The target was the ribonuclease P protein component from a Bacillota bacterium.

Target sequence: MKREQRLTRREDFRRVYRNGSIKFGRYLVVHLLPVTDGSTKVGISVSKKVGNAVVRNRVKRRLREIVRLNWEQLPERHYVVFGAKAKSRYASHQQLQADFHQLLKV

Starting nanobody sequence: QVQLQESGGGLVQPGGSLRLSCAASGFTFSMLQMRWYRQAPGEEREFVAFIVDDDDYINYADSVKGRFTISRDNGKNTLYLQMNSLKPEDTAVYFCVAEGSGETPSWGQGTQVTVSS

In silico complex, binder last:
Amino acid sequence: MKREQRLTRREDFRRVYRNGSIKFGRYLVVHLLPVTDGSTKVGISVSKKVGNAVVRNRVKRRLREIVRLNWEQLPERHYVVFGAKAKSRYASHQQLQADFHQLLKV
Amino acid sequence: QVQLQESGGGLVQPGGSLRLSCAASGFTFSMLQMRWYRQAPGEEREFVAFIVDDDDYINYADSVKGRFTISRDNGKNTLYLQMNSLKPEDTAVYFCVAEGSGETPSWGQGTQVTVSS
Repeated sequence: MKREQRLTRREDFRRVYRNGSIKFGRYLVVHLLPVTDGSTKVGISVSKKVGNAVVRNRVKRRLREIVRLNWEQLPERHYVVFGAKAKSRYASHQQLQADFHQLLKV
Repeated sequence: QVQLQESGGGLVQPGGSLRLSCAASGFTFSMLQMRWYRQAPGEEREFVAFIVDDDDYINYADSVKGRFTISRDNGKNTLYLQMNSLKPEDTAVYFCVAEGSGETPSWGQGTQVTVSS
């Protein structure tokens, strides 16, 4: 993901958790918040229950790659936060990608 | 449709603890994500915590992180909020919310928590 595509501010994550809608799949959760004054940005949250730092960083890298390669599937003018569920430590790339696509279906 | 009933609210001193419960009945399959919100007088409802299914995907508002613990017993369709180290700022009506993926959220009627100074 490009730097300008990343949701990085702590307050913006709070806005998404507070006010956003949620969809969930087997491995992933997605929070969606429409925004009026900006482009779509993506944040990734990986719970400590997924594993140690090595496991969490691996899951985070896989999700960032999936988002980068499938950017067009994201809704326009949204703050989007993907959450990785504990089971995601065992998911293959293809399983995470399938979950990603299902969550973003309209 | 999901029916939610909160309990466990009350009056407690600063530094004290309370445990809130939310019993869910009706259609349990749609209970994949559960939340606690709170509302103080004259303020908007504030997110407190959520938990998604039994995989322990959990998040907390910064104001409660480290003091509150969300949990659920899926066998009893019951959501819990353990509140420790309570502060006067935690005084509010606490609401349980249940949401299936892409579905309209169901809200409980709320339980009052009062932390007296």

All structures and effects on binding were computed, not measured.

The first step, p.Arg35His in the binder's CDR1 (numbered sequentially along the chain), ranked lower than the starting design, which remained the baseline. Arg35 had no consistent contact with the target, and the histidine variant could not be placed reliably, so the contacts did not explain the result.

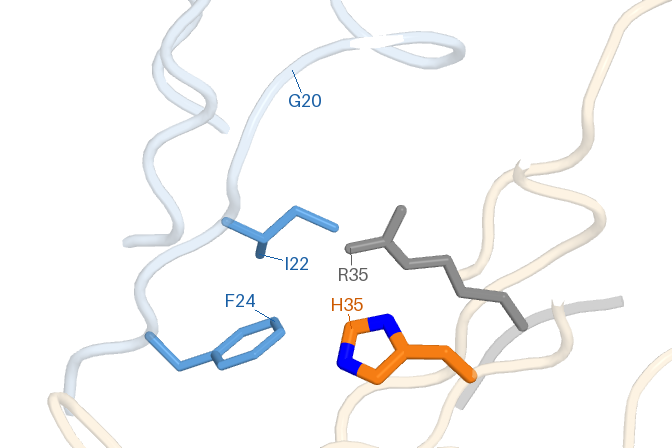
The p.Arg35His site, with the old side chain in gray, the new one in orange, and target Gly20, Ile22 and Phe24 in blue. Each close-up shows one of several predicted models, with close polar atoms joined by dashes; the description keeps to bonds found in a majority of the models.

Also in CDR1, p.Gln33Ala brought a large predicted gain and became the baseline. Glutamine had rested against target Ile22, whereas alanine met both Ile22 and Phe24. Binder Glu99 also acquired a hydrogen bond to the backbone of Ile22. Trimming a polar side chain to a methyl group probably let the binder settle closer to this hydrophobic patch of strand.

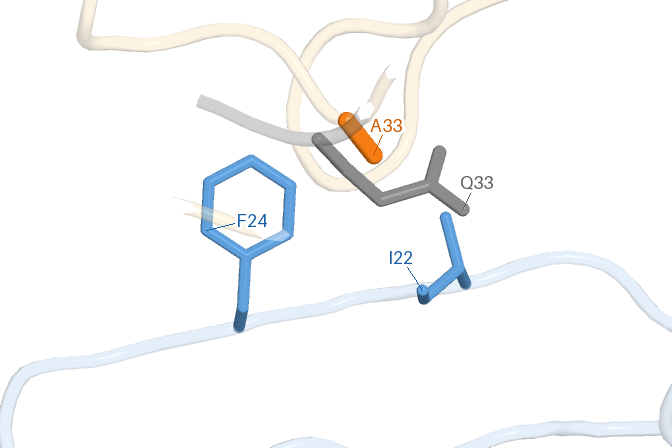
The p.Gln33Ala mutation beside target Ile22 and Phe24.

The next step paired p.Ala33Trp in CDR1 with p.Gly102Trp in CDR3, and it ranked lower. Trp33 kept alanine's target partners, Ile22 and Phe24, and added His31. Trp102 lay against target Lys23, in place of glycine's backbone-to-backbone hydrogen bond with Ile22. Crowding or the missing bond could have been responsible, but the two mutations were not separated. Neither was kept.

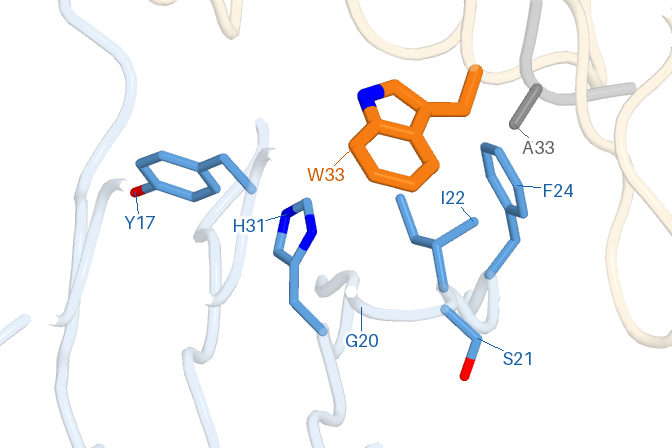
The p.Ala33Trp mutation with target residues including Ile22, Phe24 and His31.

In CDR2, p.Asp56Tyr gave a predicted loss and was set aside. Aspartate had formed a salt bridge with target Lys49. Tyrosine instead touched target Val29 and Gly83 and hydrogen-bonded to His31, while the binder shifted and its Tyr57 lost contact with Val29. The new ring appeared to compete for a site that its neighbor already filled.

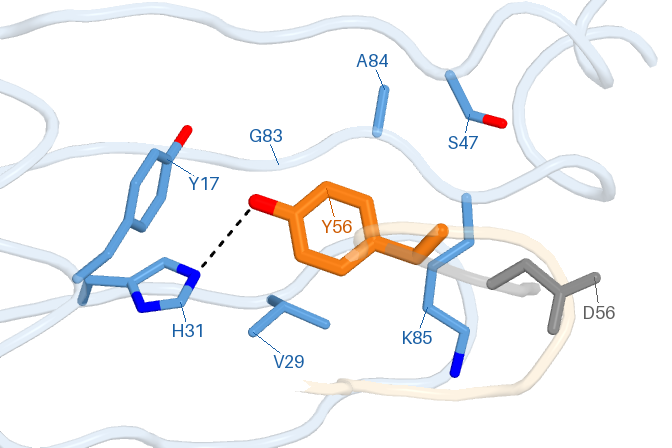
The p.Asp56Tyr site near target Val29, His31 and Gly83, with the old binder overlaid on the new pose.

At that neighboring position, p.Tyr57Phe ranked far lower, leaving the baseline unchanged. Phenylalanine still sat on target Val29 and Gly83 and also touched Ser45, but it lacked the hydroxyl with which tyrosine had bonded to target His31. A new backbone hydrogen bond between binder Asp56 and target Ser47 did not compensate. Since the two rings differ only by that hydroxyl, its bond probably mattered greatly.

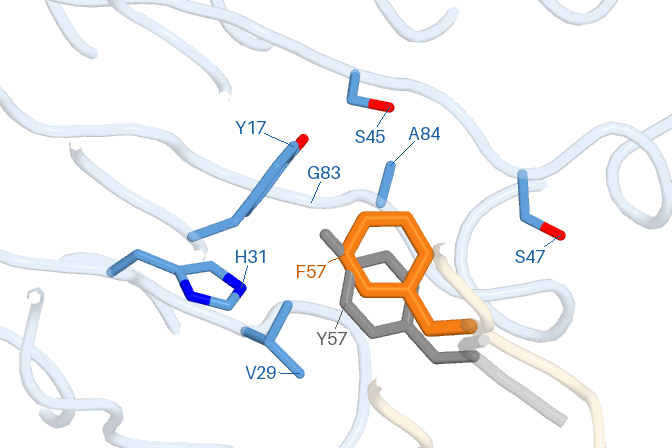
The p.Tyr57Phe mutation among target Val29, His31, Ser45 and Gly83.

Combining p.Arg35Trp in CDR1 with p.Gly100Leu in CDR3 produced a large predicted loss, and both were dropped. In this baseline, Arg35 hydrogen-bonded to the backbone of target Tyr17; tryptophan traded that bond for contact with Ile22. Gly100 had grazed target Ile22 and Phe24, whereas leucine found no lasting partner. The cost may have come from losing arginine's bond, glycine's flexibility, or both.

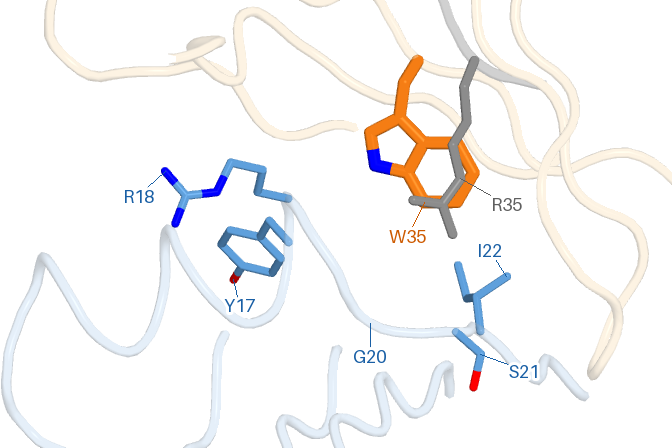
The p.Arg35Trp mutation with target residues including Tyr17, Gly20 and Ile22.

With p.Leu32Met in CDR1, the ranking was essentially unchanged, and leucine stayed. Both side chains only brushed target Phe24, so exchanging one hydrophobic residue for another at this edge of the interface apparently altered little.

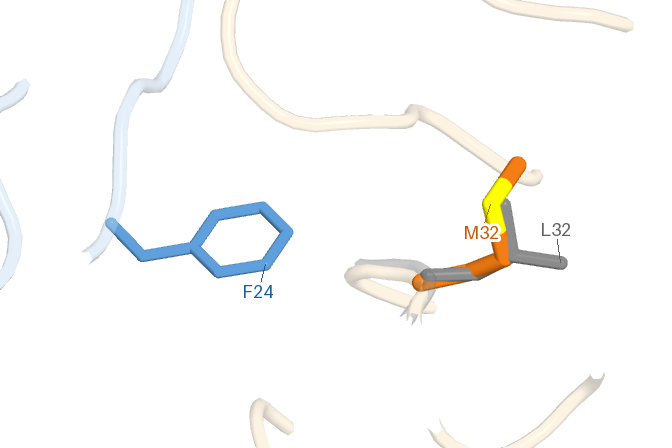
The p.Leu32Met mutation near target Phe24.

Together, p.Met31Leu in CDR1 and p.Pro105Ala in CDR3 ranked higher, and both entered the baseline. Position 31 only skimmed target Phe24 before and after, and position 105 had no stable contact in either form. Elsewhere, binder Arg35 and Phe50 reached target Ile22, and binder Asp55 gained a backbone hydrogen bond with target Lys49. The binder also gave up the Glu44 salt bridge to target Arg18, the packing of Glu99 against Ile22, and the Ser101 bond to the Phe24 backbone. The benefit seemed indirect and could not be assigned to either mutation alone.

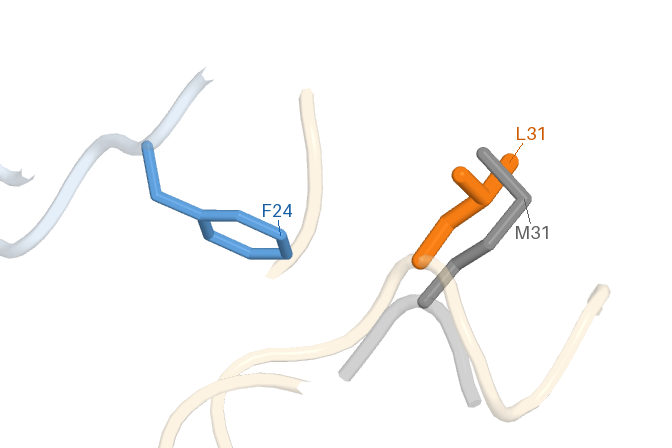
The p.Met31Leu mutation near target Phe24.

Tried on this new baseline, p.Tyr57Phe again ranked far lower and was not retained. Tyrosine had still been lying against target Val29 and Gly83 and bonding to His31, while the phenylalanine variant yielded no dependable pose. The same outcome in two backgrounds strengthened the case for the hydroxyl.

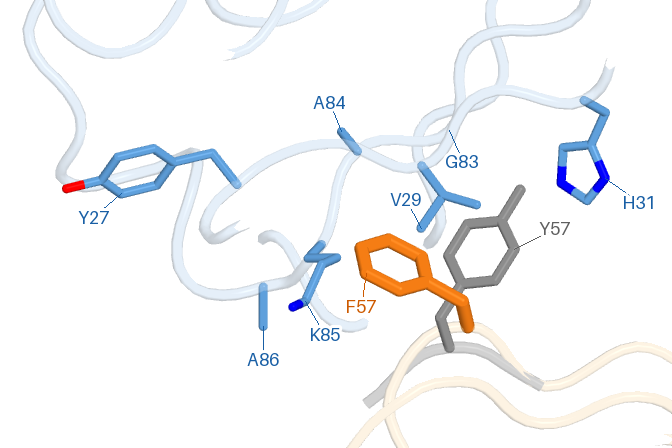
The p.Tyr57Phe variant overlaid on the earlier design's pose, near target Val29, His31 and Gly83.

The CDR2 mutation p.Asp55Asn ranked level with the baseline, which kept its aspartate. Both residues made the backbone hydrogen bond with target Lys49. Asparagine preserves aspartate's shape without its charge, so the charge at position 55 appeared dispensable in this background.

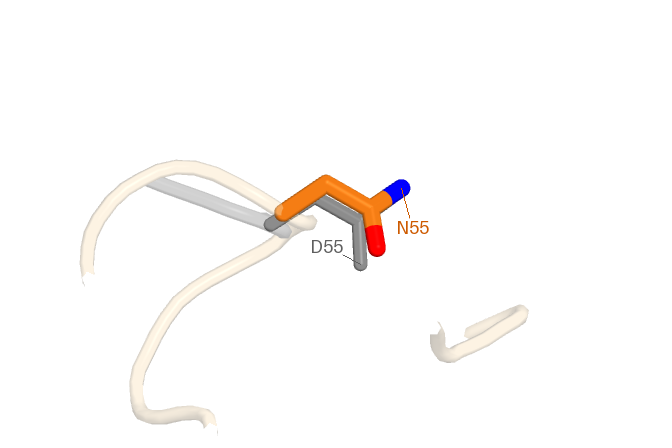
The p.Asp55Asn site, with no target residue close enough to be drawn.

Earlier in the same loop, p.Val52Pro led to a large predicted loss and was discarded. Valine had nestled against target Phe24 and Val29, but proline scarcely reached Val29. Binder Tyr57 switched its hydrogen bond from target His31 to Ser45, and binder Phe50 lost target Tyr17. Proline restricts the backbone and removes an amide hydrogen, so it may have distorted the loop as well as weakening a hydrophobic contact.

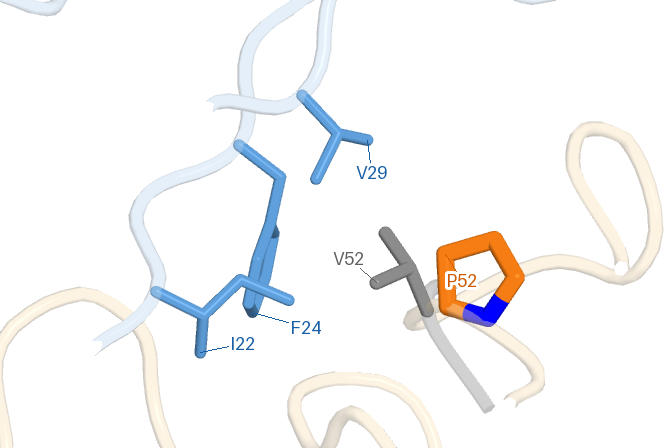
The p.Val52Pro mutation with target Ile22, Phe24 and Val29.

Lengthening a CDR2 side chain through p.Asn59Gln ranked lower, so asparagine remained. It had leaned on target Tyr17, whereas glutamine hydrogen-bonded to target Ser45. Among other rearrangements, binder Phe47 moved from target Arg18 to Tyr17, and binder Arg35 lost both target Ile22 and its bond to the Gly20 backbone. The new contacts were apparently worth less than those they displaced.

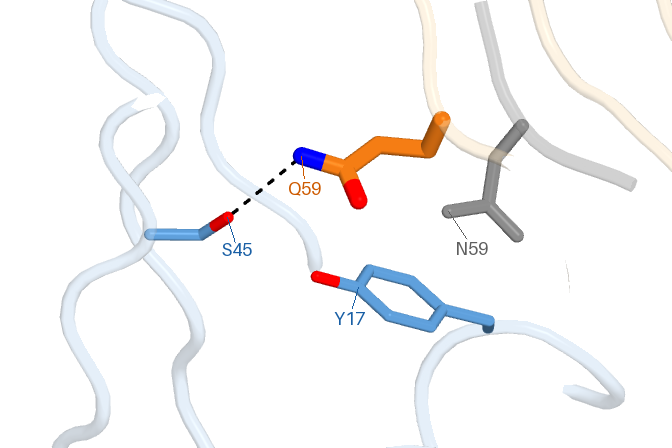
The p.Asn59Gln mutation with target Tyr17 and Ser45.

At the same position, p.Asn59Trp gave a predicted gain and was carried into the baseline. Tryptophan kept the contact with target Tyr17 and extended along the helix to Arg14. A broad indole ring can lie against both an aromatic ring and the long side chain of arginine. Given the glutamine result, that flat surface seemed more useful than added length alone.

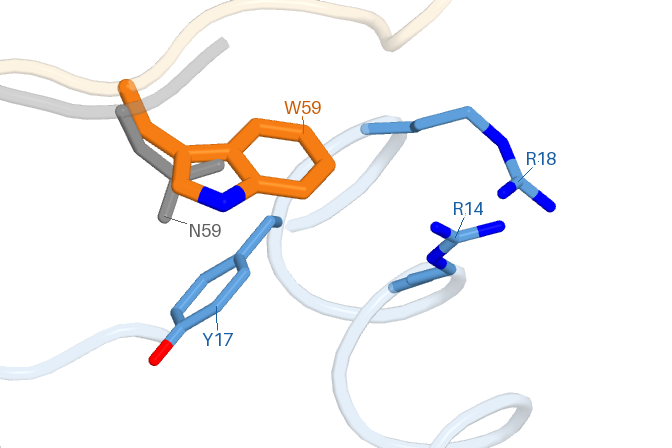
The p.Asn59Trp mutation beside target Arg14, Tyr17 and Arg18.

Another CDR2 step, p.Tyr57Lys, ranked far lower, and tyrosine was kept. Its ring had covered target Val29, His31 and Gly83, with the hydroxyl bonded to His31. In a shifted pose, lysine touched target Tyr17 and bonded to Ser45, while binder Val52 lost Val29. Lysine can donate hydrogen bonds, but its flexible chain evidently could not replace a ring that held a polar group in position.

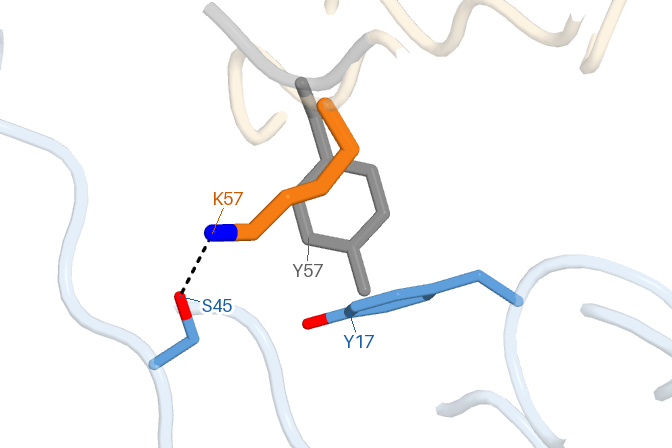
The p.Tyr57Lys site near target Tyr17 and Ser45, with the old binder overlaid on the new pose.

Back in CDR1, p.Leu32Phe made no appreciable difference to the ranking and was not adopted. Like leucine, the aromatic ring made only glancing contact with target Phe24. Together with the methionine result, this suggested a peripheral position that tolerated several hydrophobic shapes.

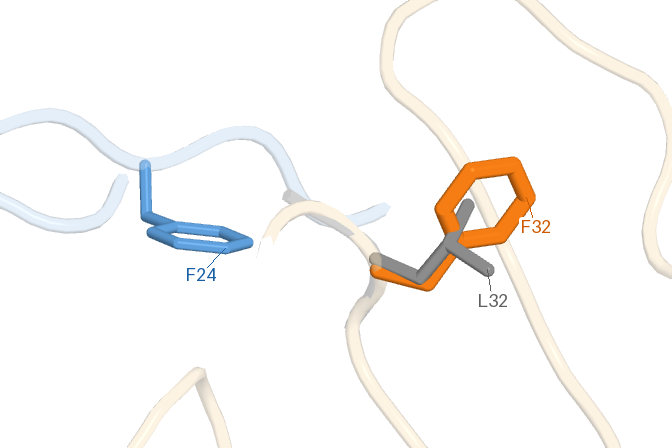
The p.Leu32Phe mutation near target Phe24.

In CDR3, p.Glu99Gln caused a large predicted loss, and the baseline stood. Glutamate had touched target Ser21 and hydrogen-bonded to the Ile22 backbone; glutamine merely rested against Ile22. Binder Ser101 and Gly102 gained bonds to the target backbone, but binder Arg35 and Phe50 lost Ile22, and Trp59 lost target Arg14. A carboxylate accepts hydrogen bonds more strongly than an amide does, which may have helped seat the binder along this strand.

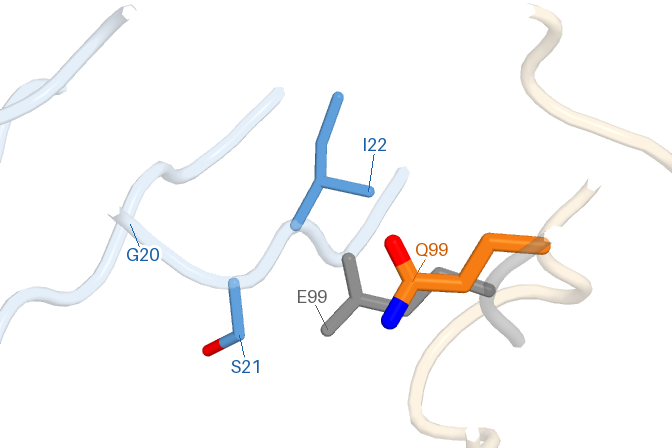
The p.Glu99Gln mutation beside target Gly20, Ser21 and Ile22.

The CDR2 pair p.Asp53Gln and p.Asp55Met ranked far lower and was not kept. Asp53 had formed a salt bridge with target Lys85, whereas glutamine had no persistent contact. Met55 lay against Lys85 but lacked the earlier backbone bond with target Lys49. Because removing the charge at position 55 had been tolerated, the broken salt bridge was a plausible cause, although an effect of methionine could not be excluded.

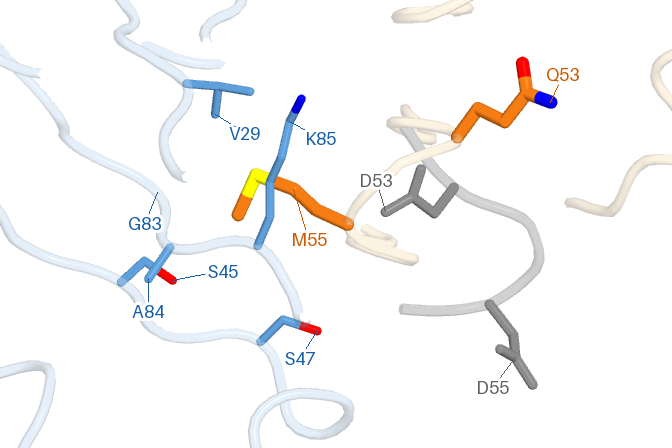
The p.Asp53Gln and p.Asp55Met sites near target Ser47, Ala84 and Lys85, with the old binder overlaid on the new pose.

The best design overall carried p.Met31Leu, p.Gln33Ala, p.Asn59Trp and p.Pro105Ala. It ranked far higher than the start, and its interface was predicted with confidence.

Final nanobody sequence: QVQLQESGGGLVQPGGSLRLSCAASGFTFSLLAMRWYRQAPGEEREFVAFIVDDDDYIWYADSVKGRFTISRDNGKNTLYLQMNSLKPEDTAVYFCVAEGSGETASWGQGTQVTVSS

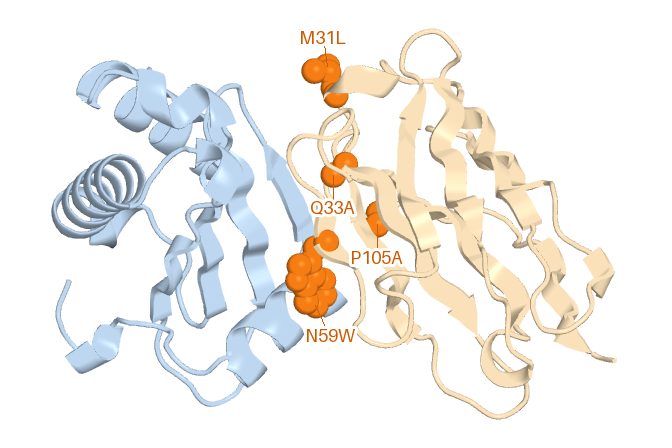
The final complex, with the target in pale blue, the binder in pale orange, and side chains that differ from the start as orange spheres.

Against this target, the predictions favored a close hydrophobic fit over the strand residues Ile22, Phe24 and Val29, supplied by the binder's small Ala33 together with Phe50 and Val52. They strongly favored tyrosine at binder position 57, with its ring on target Val29 and Gly83 and its hydroxyl bonded to His31. Aromatic binder residues suited the target helix: Trp59 covered Arg14 and Tyr17, while framework Tyr37 and Phe47, neither of which was varied, met Arg18.

Around that core, the favored design placed Glu99 and Arg35 where they could bond to the target backbone at Ile22 and Gly20, respectively, and Asp53 opposite target Lys85. Hydrophobic exchanges at binder position 32 and asparagine at 55 made little difference. The predictions disfavored histidine at 35, proline at 52, tyrosine at 56, phenylalanine or lysine at 57, and glutamine at 59 or 99. They also disfavored the bulkier pairs tried at 33 and 102, at 35 and 100, and at 53 and 55. In general, they favored extending contact while preserving the hydrogen bonds at the heart of the interface.